The starting design is a 94-residue minibinder that lays a four-stranded sheet against its target, a YokE-like PH domain-containing protein from Frankiaceae. Every structure and binding effect described here is a prediction, and none of these binders has been made or tested.

Target sequence: MGAGLFVENPVSVTCFLRGAADAVPPRWSFGVLILDGRTLTWRSFYYCSRNRVTRLPSRLDVEQVREVRGAEKFKIKADLFRIVVCQSTSGRLELGLPALDVPLVRRAIQRDQGESFPVSG

Starting design: QIQIRNIIYYFDEKKKDDYILIILMINEDNDTVLASIIDKDGDPIDYDMIKAGEKEVTLYYDGDKYGYYGKNLKITVTYDPDDNKVTVDIERLN

Predicted structure:
Amino acid sequence: MGAGLFVENPVSVTCFLRGAADAVPPRWSFGVLILDGRTLTWRSFYYCSRNRVTRLPSRLDVEQVREVRGAEKFKIKADLFRIVVCQSTSGRLELGLPALDVPLVRRAIQRDQGESFPVSG
Amino acid sequence: QIQIRNIIYYFDEKKKDDYILIILMINEDNDTVLASIIDKDGDPIDYDMIKAGEKEVTLYYDGDKYGYYGKNLKITVTYDPDDNKVTVDIERLN
Repeated sequence: MGAGLFVENPVSVTCFLRGAADAVPPRWSFGVLILDGRTLTWRSFYYCSRNRVTRLPSRLDVEQVREVRGAEKFKIKADLFRIVVCQSTSGRLELGLPALDVPLVRRAIQRDQGESFPVSG
Repeated sequence: QIQIRNIIYYFDEKKKDDYILIILMINEDNDTVLASIIDKDGDPIDYDMIKAGEKEVTLYYDGDKYGYYGKNLKITVTYDPDDNKVTVDIERLN
């Protein structure tokens, strides 16, 4: 009997975000992705009360992990970042993540197999 | 484990809305630091990574290119993974 139980402290990674899903910025925006169990939250880096906080859709399907390309290179350094392209019920979104953090984030997205405890706090 | 540290640099102590934000994302699992300079709109001006085995990176804020004449900075970020210590040295260039 293997219990798929896990309880994790929130983990944060650098993340550029854009997409068509609800509350997601339409243009590449810089911030932090917070991994809290099965909950993904994105927070922009604005000073004080101007911070944008977005709870990403709970169900994300990774369609592709691709290189940074074209005009994206003006903002997103291709030697440090990769683009994780996701589909959700509310639309497509893309995560610009440090290449070293891509496996961690993919695991967090794909953690709908195990039992999880409600995250408080 | 990733820790985030924020540093606010004021160009003039009398102007509290005239600043830049330096963000350090410290990954203790692989001994890396992503260092970023963020403008007031939340856009990254410059960023780079102290990779595993490295000790520092240098970032530049070129205020002249953004219409902030005379506000140019050299920012040196150093990381000591043994002490989990990050140091930021900020030098005004004008």

The binder's first two strands meet target V13, T14, V32, F45 and Y47. On its third strand, L34 rests on target F81, and I38 on target F30 and F45. Binder P44, in the following loop, covers target F16 and F30, while nearby D43 and D46 form salt bridges with target K75 and K77. The binder has its own Y47, on the fourth strand, which nestles among target F16, K77, L80 and F81. All edits are to the binder, and each trial is compared with the best design so far, called the working design.

## Trial 1: M25D and L34F

What happens with M25D on the second strand and L34F on the third?

The pair is predicted to strengthen binding greatly, and both edits enter the working design. Binder M25 lay against target V13 and T14, whereas D25 hydrogen-bonds to S12, T14 and the T14 backbone. Binder F34 extends leucine's contact with target F81 to T14, L80 and P98. Binder I2 also gains a backbone hydrogen bond with target P10. A carboxylate plausibly suits the hydroxyl groups, and a ring the mostly nonpolar hollow, but the credit cannot be divided.

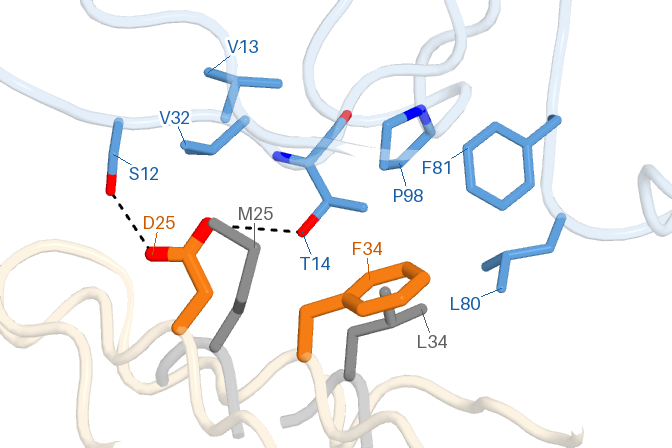
M25D and L34F near target S12, T14, L80, F81 and P98, with old side chains gray, new ones orange and target residues blue. The close-ups each come from a single predicted structure, whose polar contacts are dashed; only those that persist from model to model count as bonds in the text.

## Trial 2: Y10F and F34Y

How does the binder fare with Y10F on the first strand and F34Y on the third?

It scores far below the working design, and the model cannot place it reliably. Binder Y10 only grazed target Y47, while F34 sat among target L80, F81 and P98. Burying a hydroxyl there could be costly, though Y10F may contribute.

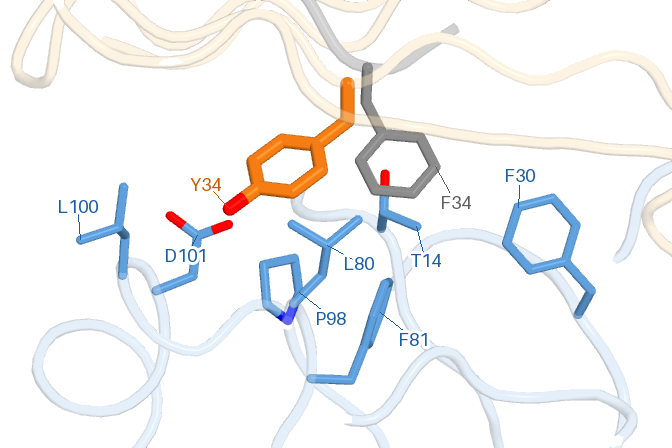
F34Y beside target T14, L80, F81 and P98.

## Trial 3: Y19V and D25S

What follows from two smaller side chains on the second strand, Y19V and D25S?

Binding is predicted to weaken sharply. Binder V19 still meets target Y47, but S25 merely brushes T14, without aspartate's hydrogen bonds. Binder I2 loses its backbone bond with target P10. Serine may be too short, although the lost ring at position 19 could matter too.

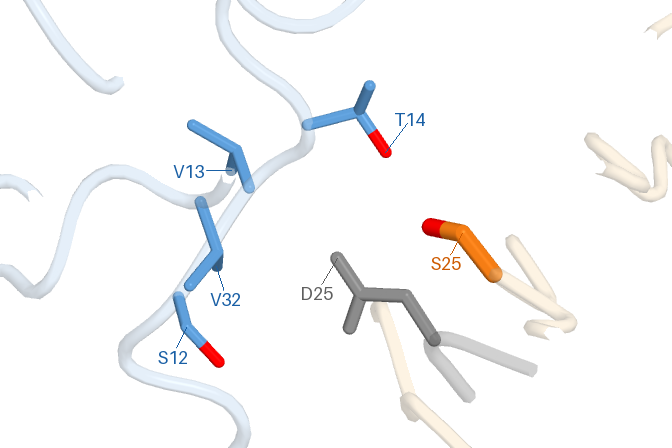
D25S beside target S12, V13 and T14.

## Trial 4: D25Y and D48F

What about two aromatic replacements, D25Y on the second strand and D48F on the fourth?

By the model, this variant is much less likely to bind, and its position is uncertain. Tyrosine probably cannot reproduce the close hydrogen bonding of binder D25 to target S12 and T14. Binder D48 hardly reached target L80, and its replacement's effect is unknown.

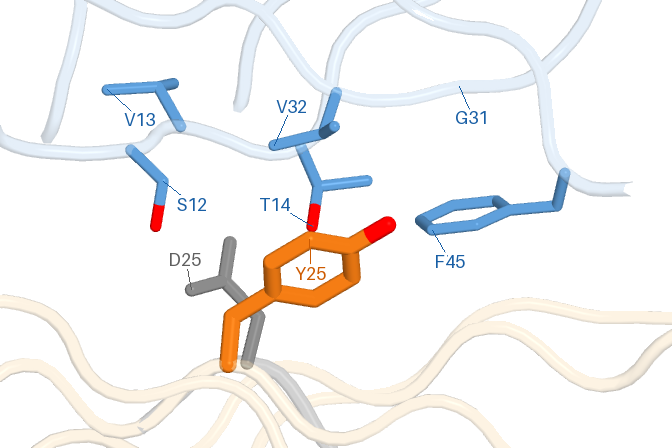
D25Y laid onto the earlier design's pose, near target S12, V13 and T14.

## Trial 5: I4T and F34Q

How do I4T on the first strand and F34Q on the third affect binding?

They are predicted to weaken it severely, leaving no trustworthy pose. Binder I4 covered target V32, and F34 lay against L80, F81 and P98. Both edits bring polar groups to greasy surfaces, so either could be responsible.

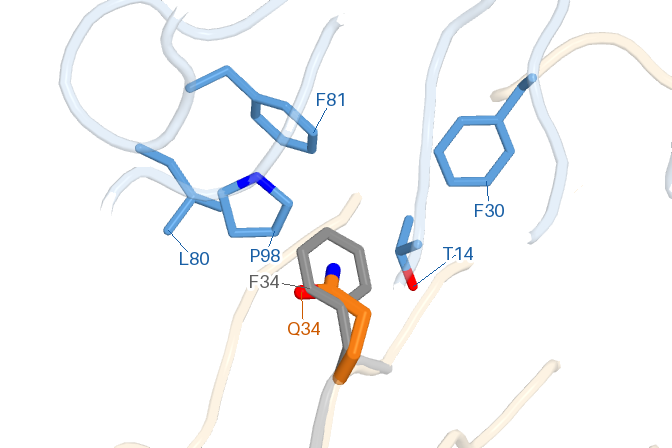
F34Q laid onto the earlier design's pose, near target L80, F81 and P98.

## Trial 6: Y19N and Y47F

What if two tyrosines change, through Y19N on the second strand and Y47F on the fourth?

The variant scores far below the working design and finds no dependable placement. Binder Y19 leaned on target Y47. The binder's own Y47 hydrogen-bonded to the backbone of target K75 and K77 through its hydroxyl, which phenylalanine lacks. Either loss might explain the drop.

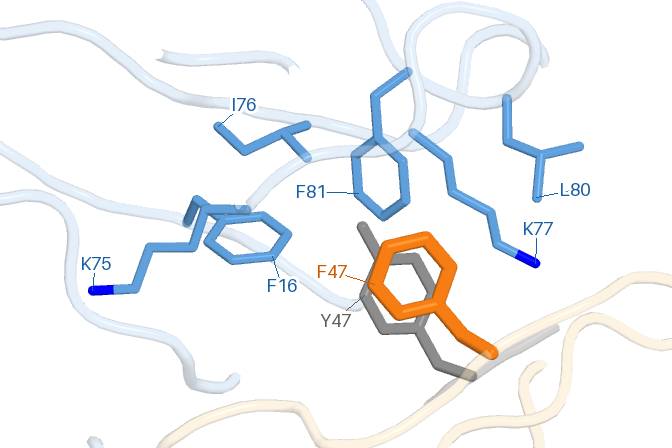
Binder Y47F among target F16, K75, K77, L80 and F81.

## Trial 7: I2V and I38F

What comes of I2V near the N-terminus together with I38F on the third strand?

Binding becomes much less likely by the model, which settles on no clear arrangement. Binder I2 touched target P10, V11 and I34, while I38 fitted against F30 and F45. A larger ring might crowd those phenylalanines, but this trial cannot separate the edits.

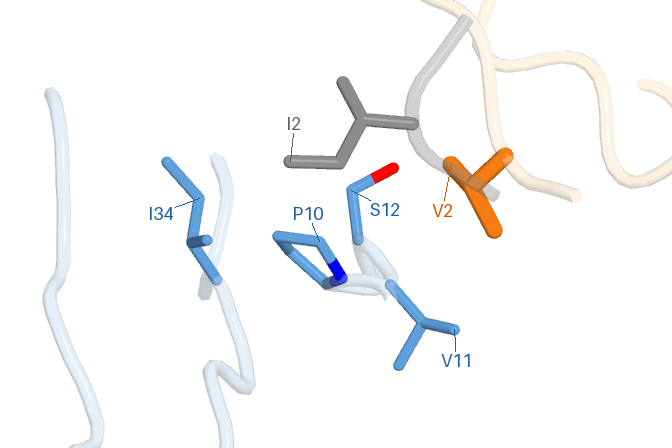
I2V laid onto the earlier design's pose, near target P10, V11, S12 and I34.

## Trial 8: D25E and M49D

Where do D25E on the second strand and M49D on the fourth leave the design?

It scores far below the working design. Binder E25 keeps hydrogen bonds to target T14, but loses the one to S12 and approaches the similarly charged D101. Binder D49 gives up methionine's contact with target P98 and scarcely reaches L80. Charge repulsion and lost packing are both plausible causes.

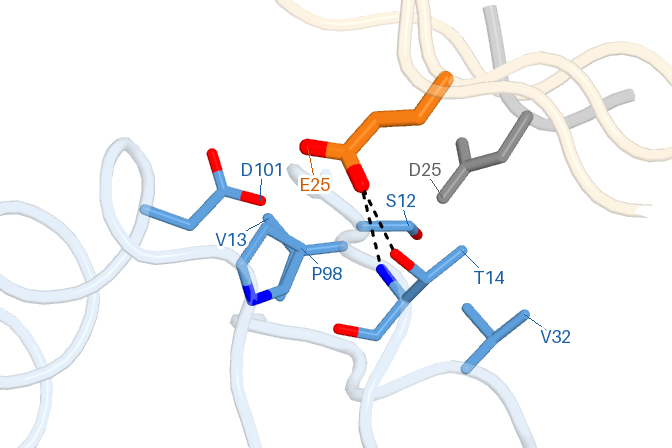
D25E near target S12, V13, T14 and D101.

## Trial 9: I2V

What does I2V, in the N-terminal loop, do alone?

It is predicted to strengthen binding and joins the working design. Binder V2 keeps the backbone hydrogen bond with target P10 and the contacts with P10 and V11, while trading I34 for S12. So small a shift does not clearly explain the gain. The result does point to I38F as the likely problem in trial 7.

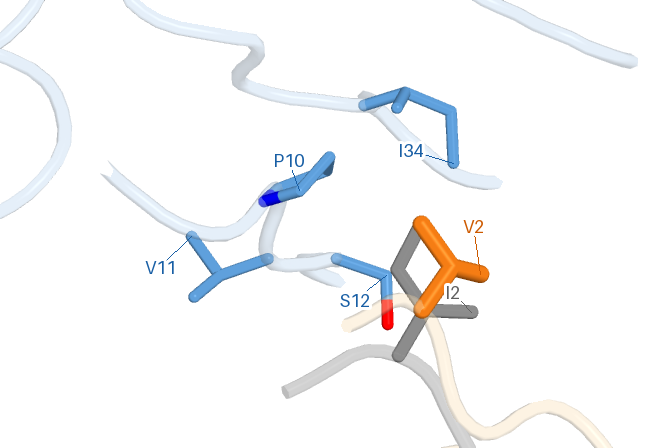
I2V beside target P10, V11, S12 and I34.

## Trial 10: Q1M and K51Q

What is the effect of two loop edits, Q1M and K51Q?

Predicted binding weakens greatly. Binder Q1 skimmed target N9 and P10, and K51 lay against L100, but neither replacement holds a lasting contact. Binder F34 also slips off target L80. Lysine's long carbon chain may supply useful packing, though neither edit is isolated.

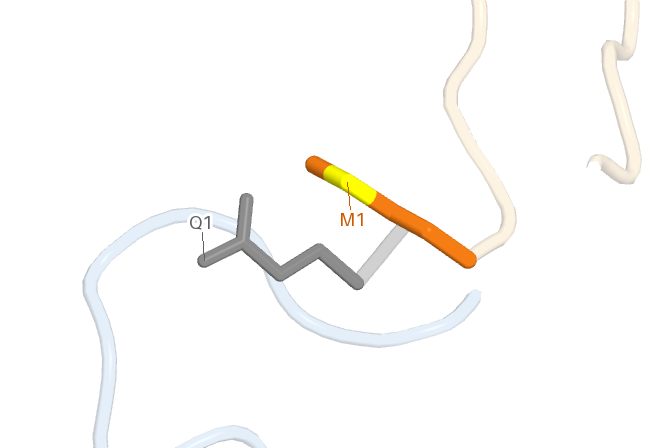
Q1M, with the old binder laid onto the new pose and no target residue close enough to draw.

## Trial 11: I23V

How does trimming a second-strand side chain with I23V turn out?

The variant scores about level with the working design, so the edit is set aside. Binder I23 touched target F45, and the shorter valine makes no persistent contact here. That contact apparently contributes little.

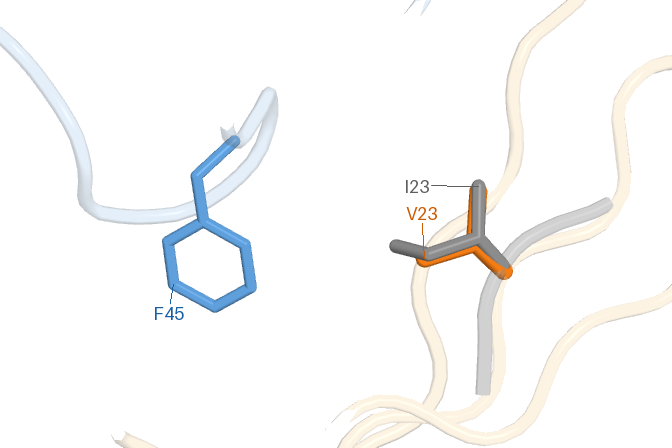
I23V near target F45.

## Trial 12: F34V and D48Y

What results from F34V on the third strand with D48Y on the fourth?

The model finds binding far less likely and offers no reliable pose. Valine is nonpolar but probably too small to span target T14, L80, F81 and P98 as binder F34 did. Replacing binder D48, at the fringe near target L80, may add a cost.

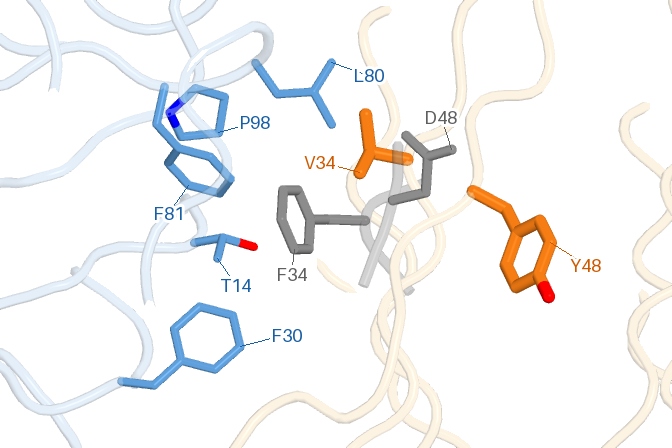
F34V and D48Y, with target T14, L80, F81 and P98.

## Trial 13: Y19N

What does Y19N, on the second strand, do by itself?

It is predicted to weaken binding greatly. Binder N19 still touches target Y47 and even hydrogen-bonds to it, while binder L21 gains contact with that ring and I8 loses it. A small amide seemingly cannot replace tyrosine's broad face. This edit could account for trial 6, so the effect of Y47F remains unresolved.

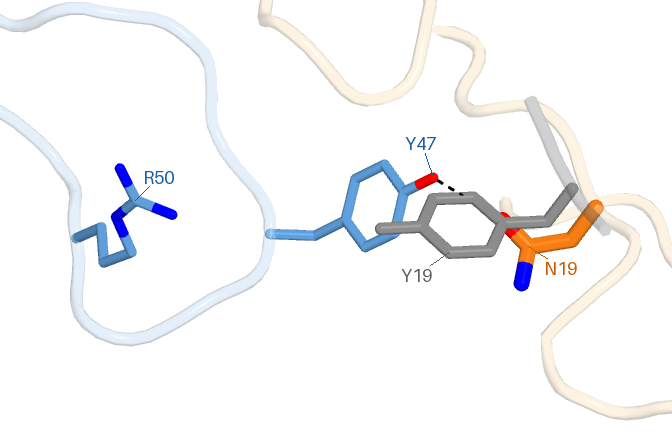
Y19N beside target Y47 and R50.

## Trial 14: D29V

How does the loop edit D29V compare?

Predicted binding is essentially unchanged, and the edit is not kept. Binder D29 had no regular partner, and valine only grazes target V11 and L104. The salt bridge from binder D43 to target K75 disappears, as does binder I8's contact with target Y47, suggesting that neither is essential.

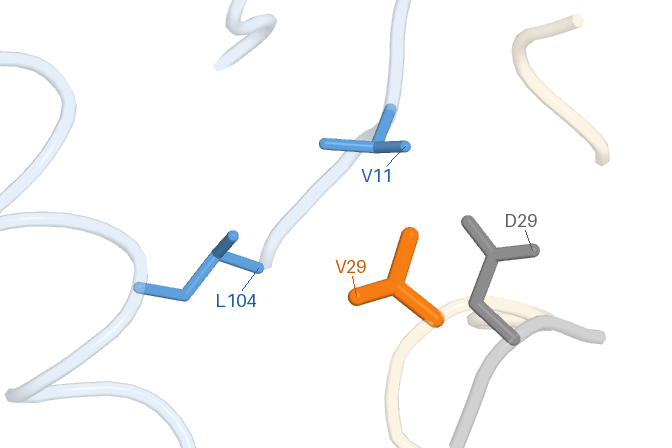
D29V near target V11 and L104.

## Trial 15: Y19H and P44W

What happens with Y19H on the second strand and P44W in a loop?

The pair scores far below the working design, with no well-defined pose. Histidine offers target Y47 a smaller, more polar ring. Tryptophan may be too bulky where binder P44 met target F16 and F30, and it removes proline's backbone restraint. Either edit could be at fault.

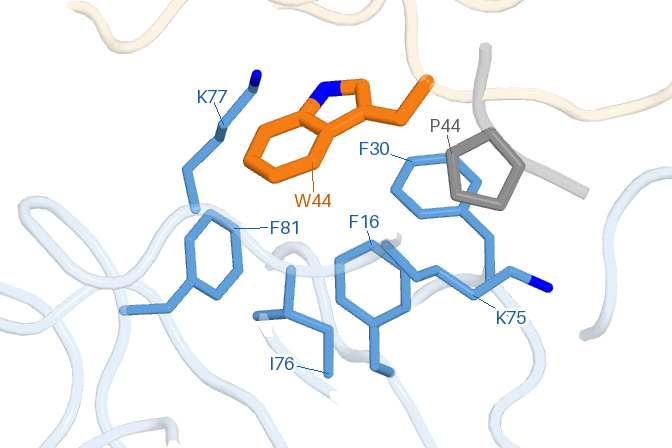
P44W near target F16, F30 and F81.

## Trial 16: I23V and N27R

What do I23V and N27R, both on the second strand, do together?

They are predicted to strengthen binding, and both are carried forward. Binder N27 had no stable contact, but R27 lies along target V11, hydrogen-bonds to the S12 backbone and forms a salt bridge with D101. Binder V23 touches target F45 this time. Since I23V alone was neutral, the arginine's reach and positive charge probably supply the gain.

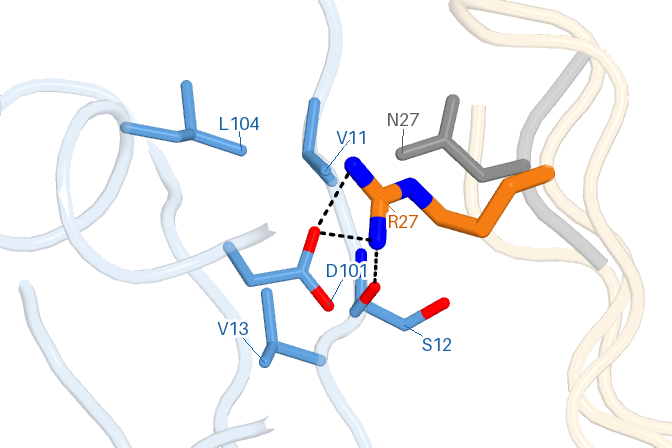
N27R beside target V11, S12 and D101.

## Trial 17: F34T and D48I

How do F34T on the third strand and D48I on the fourth fare?

By the model, the binder is much less likely to bind, and its placement is doubtful. Small, polar threonine would probably leave target L80, F81 and P98 poorly covered. Binder D48 made only glancing contact with target L80, but its replacement cannot be ruled out as a cause.

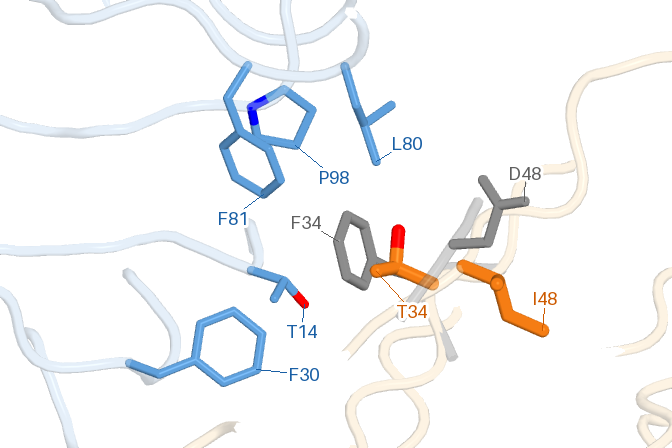
F34T and D48I laid onto the earlier design's pose, with target L80, F81 and P98.

## Trial 18: K40Q and P44L

What about K40Q and P44L, in the loop after the third strand?

This variant scores far below the working design. Binder Q40 loses lysine's faint contacts with target Y46 and R50, while L44 still meets F16 and F30. Farther away, binder V2 leaves target P10 and I34, and D25 loses its bond to S12. Local contacts explain little, but losing proline's rigidity may shift the whole binder.

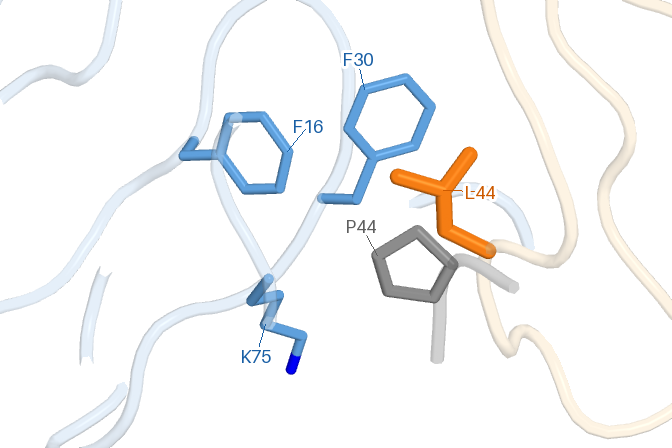
P44L beside target F16, F30 and K75.

## Trial 19: F34N and P44L

What follows when F34N on the third strand accompanies the loop edit P44L?

A large weakening of binding is predicted. Binder N34 only brushes target T14 and D101, abandoning L80, F81 and P98, and L44 keeps F16 but loses F30. Binder D25 also loses its hydrogen bonds to target T14. Both edits plausibly unsettle the fit, in unknown shares.

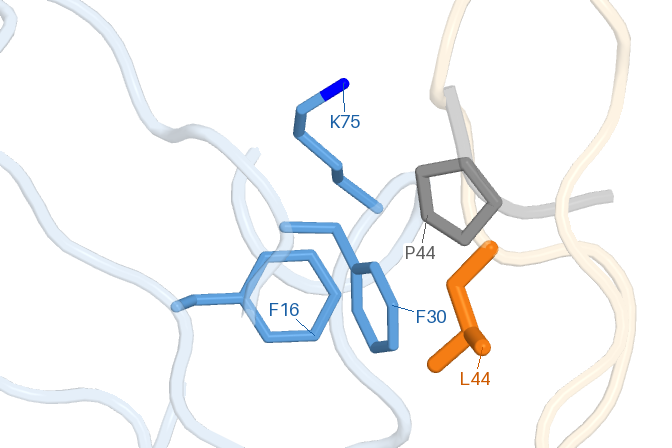
P44L near target F16, F30 and K75.

## What the target wants

The best design overall comes from trial 16 and carries I2V, I23V, M25D, N27R and L34F. It scores far above the start, and the model is confident in its interface.

Final design: QVQIRNIIYYFDEKKKDDYILIVLDIREDNDTVFASIIDKDGDPIDYDMIKAGEKEVTLYYDGDKYGYYGKNLKITVTYDPDDNKVTVDIERLN

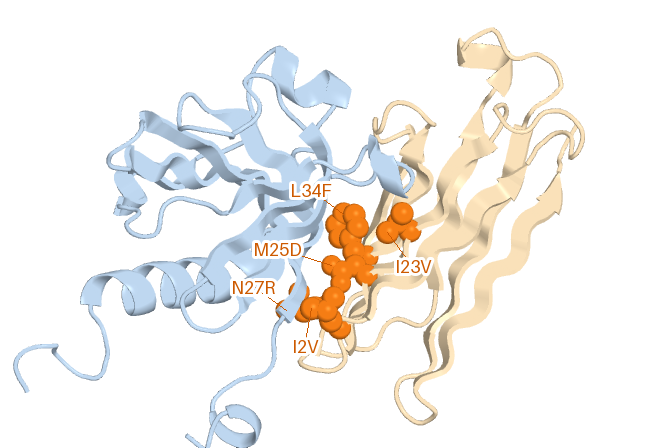
The whole final complex, with the target pale blue, the binder pale orange and side chains that differ from the start as orange spheres.

The predictions favor nonpolar packing at the center, with well-placed polar groups alongside. They favor phenylalanine at binder position 34, against target L80, F81 and P98, and aspartate at 25, bonded to target S12 and T14. Every later replacement at these positions scored far lower, though always alongside a second edit. Binder position 27 suits a long, positive side chain that reaches target D101. Position 19 suits tyrosine against target Y47, and position 2 prefers valine to isoleucine.

Binder I38 and P44 against target F30, and binder Y47 beside target F16 and K77, also carry the modelled interface and look worth keeping. Positions 23 and 29 tolerate valine. The predictions argue against small or polar residues at 34, shorter or longer ones at 25, extra bulk at 38, and giving up the tyrosine at 19 or the proline at 44.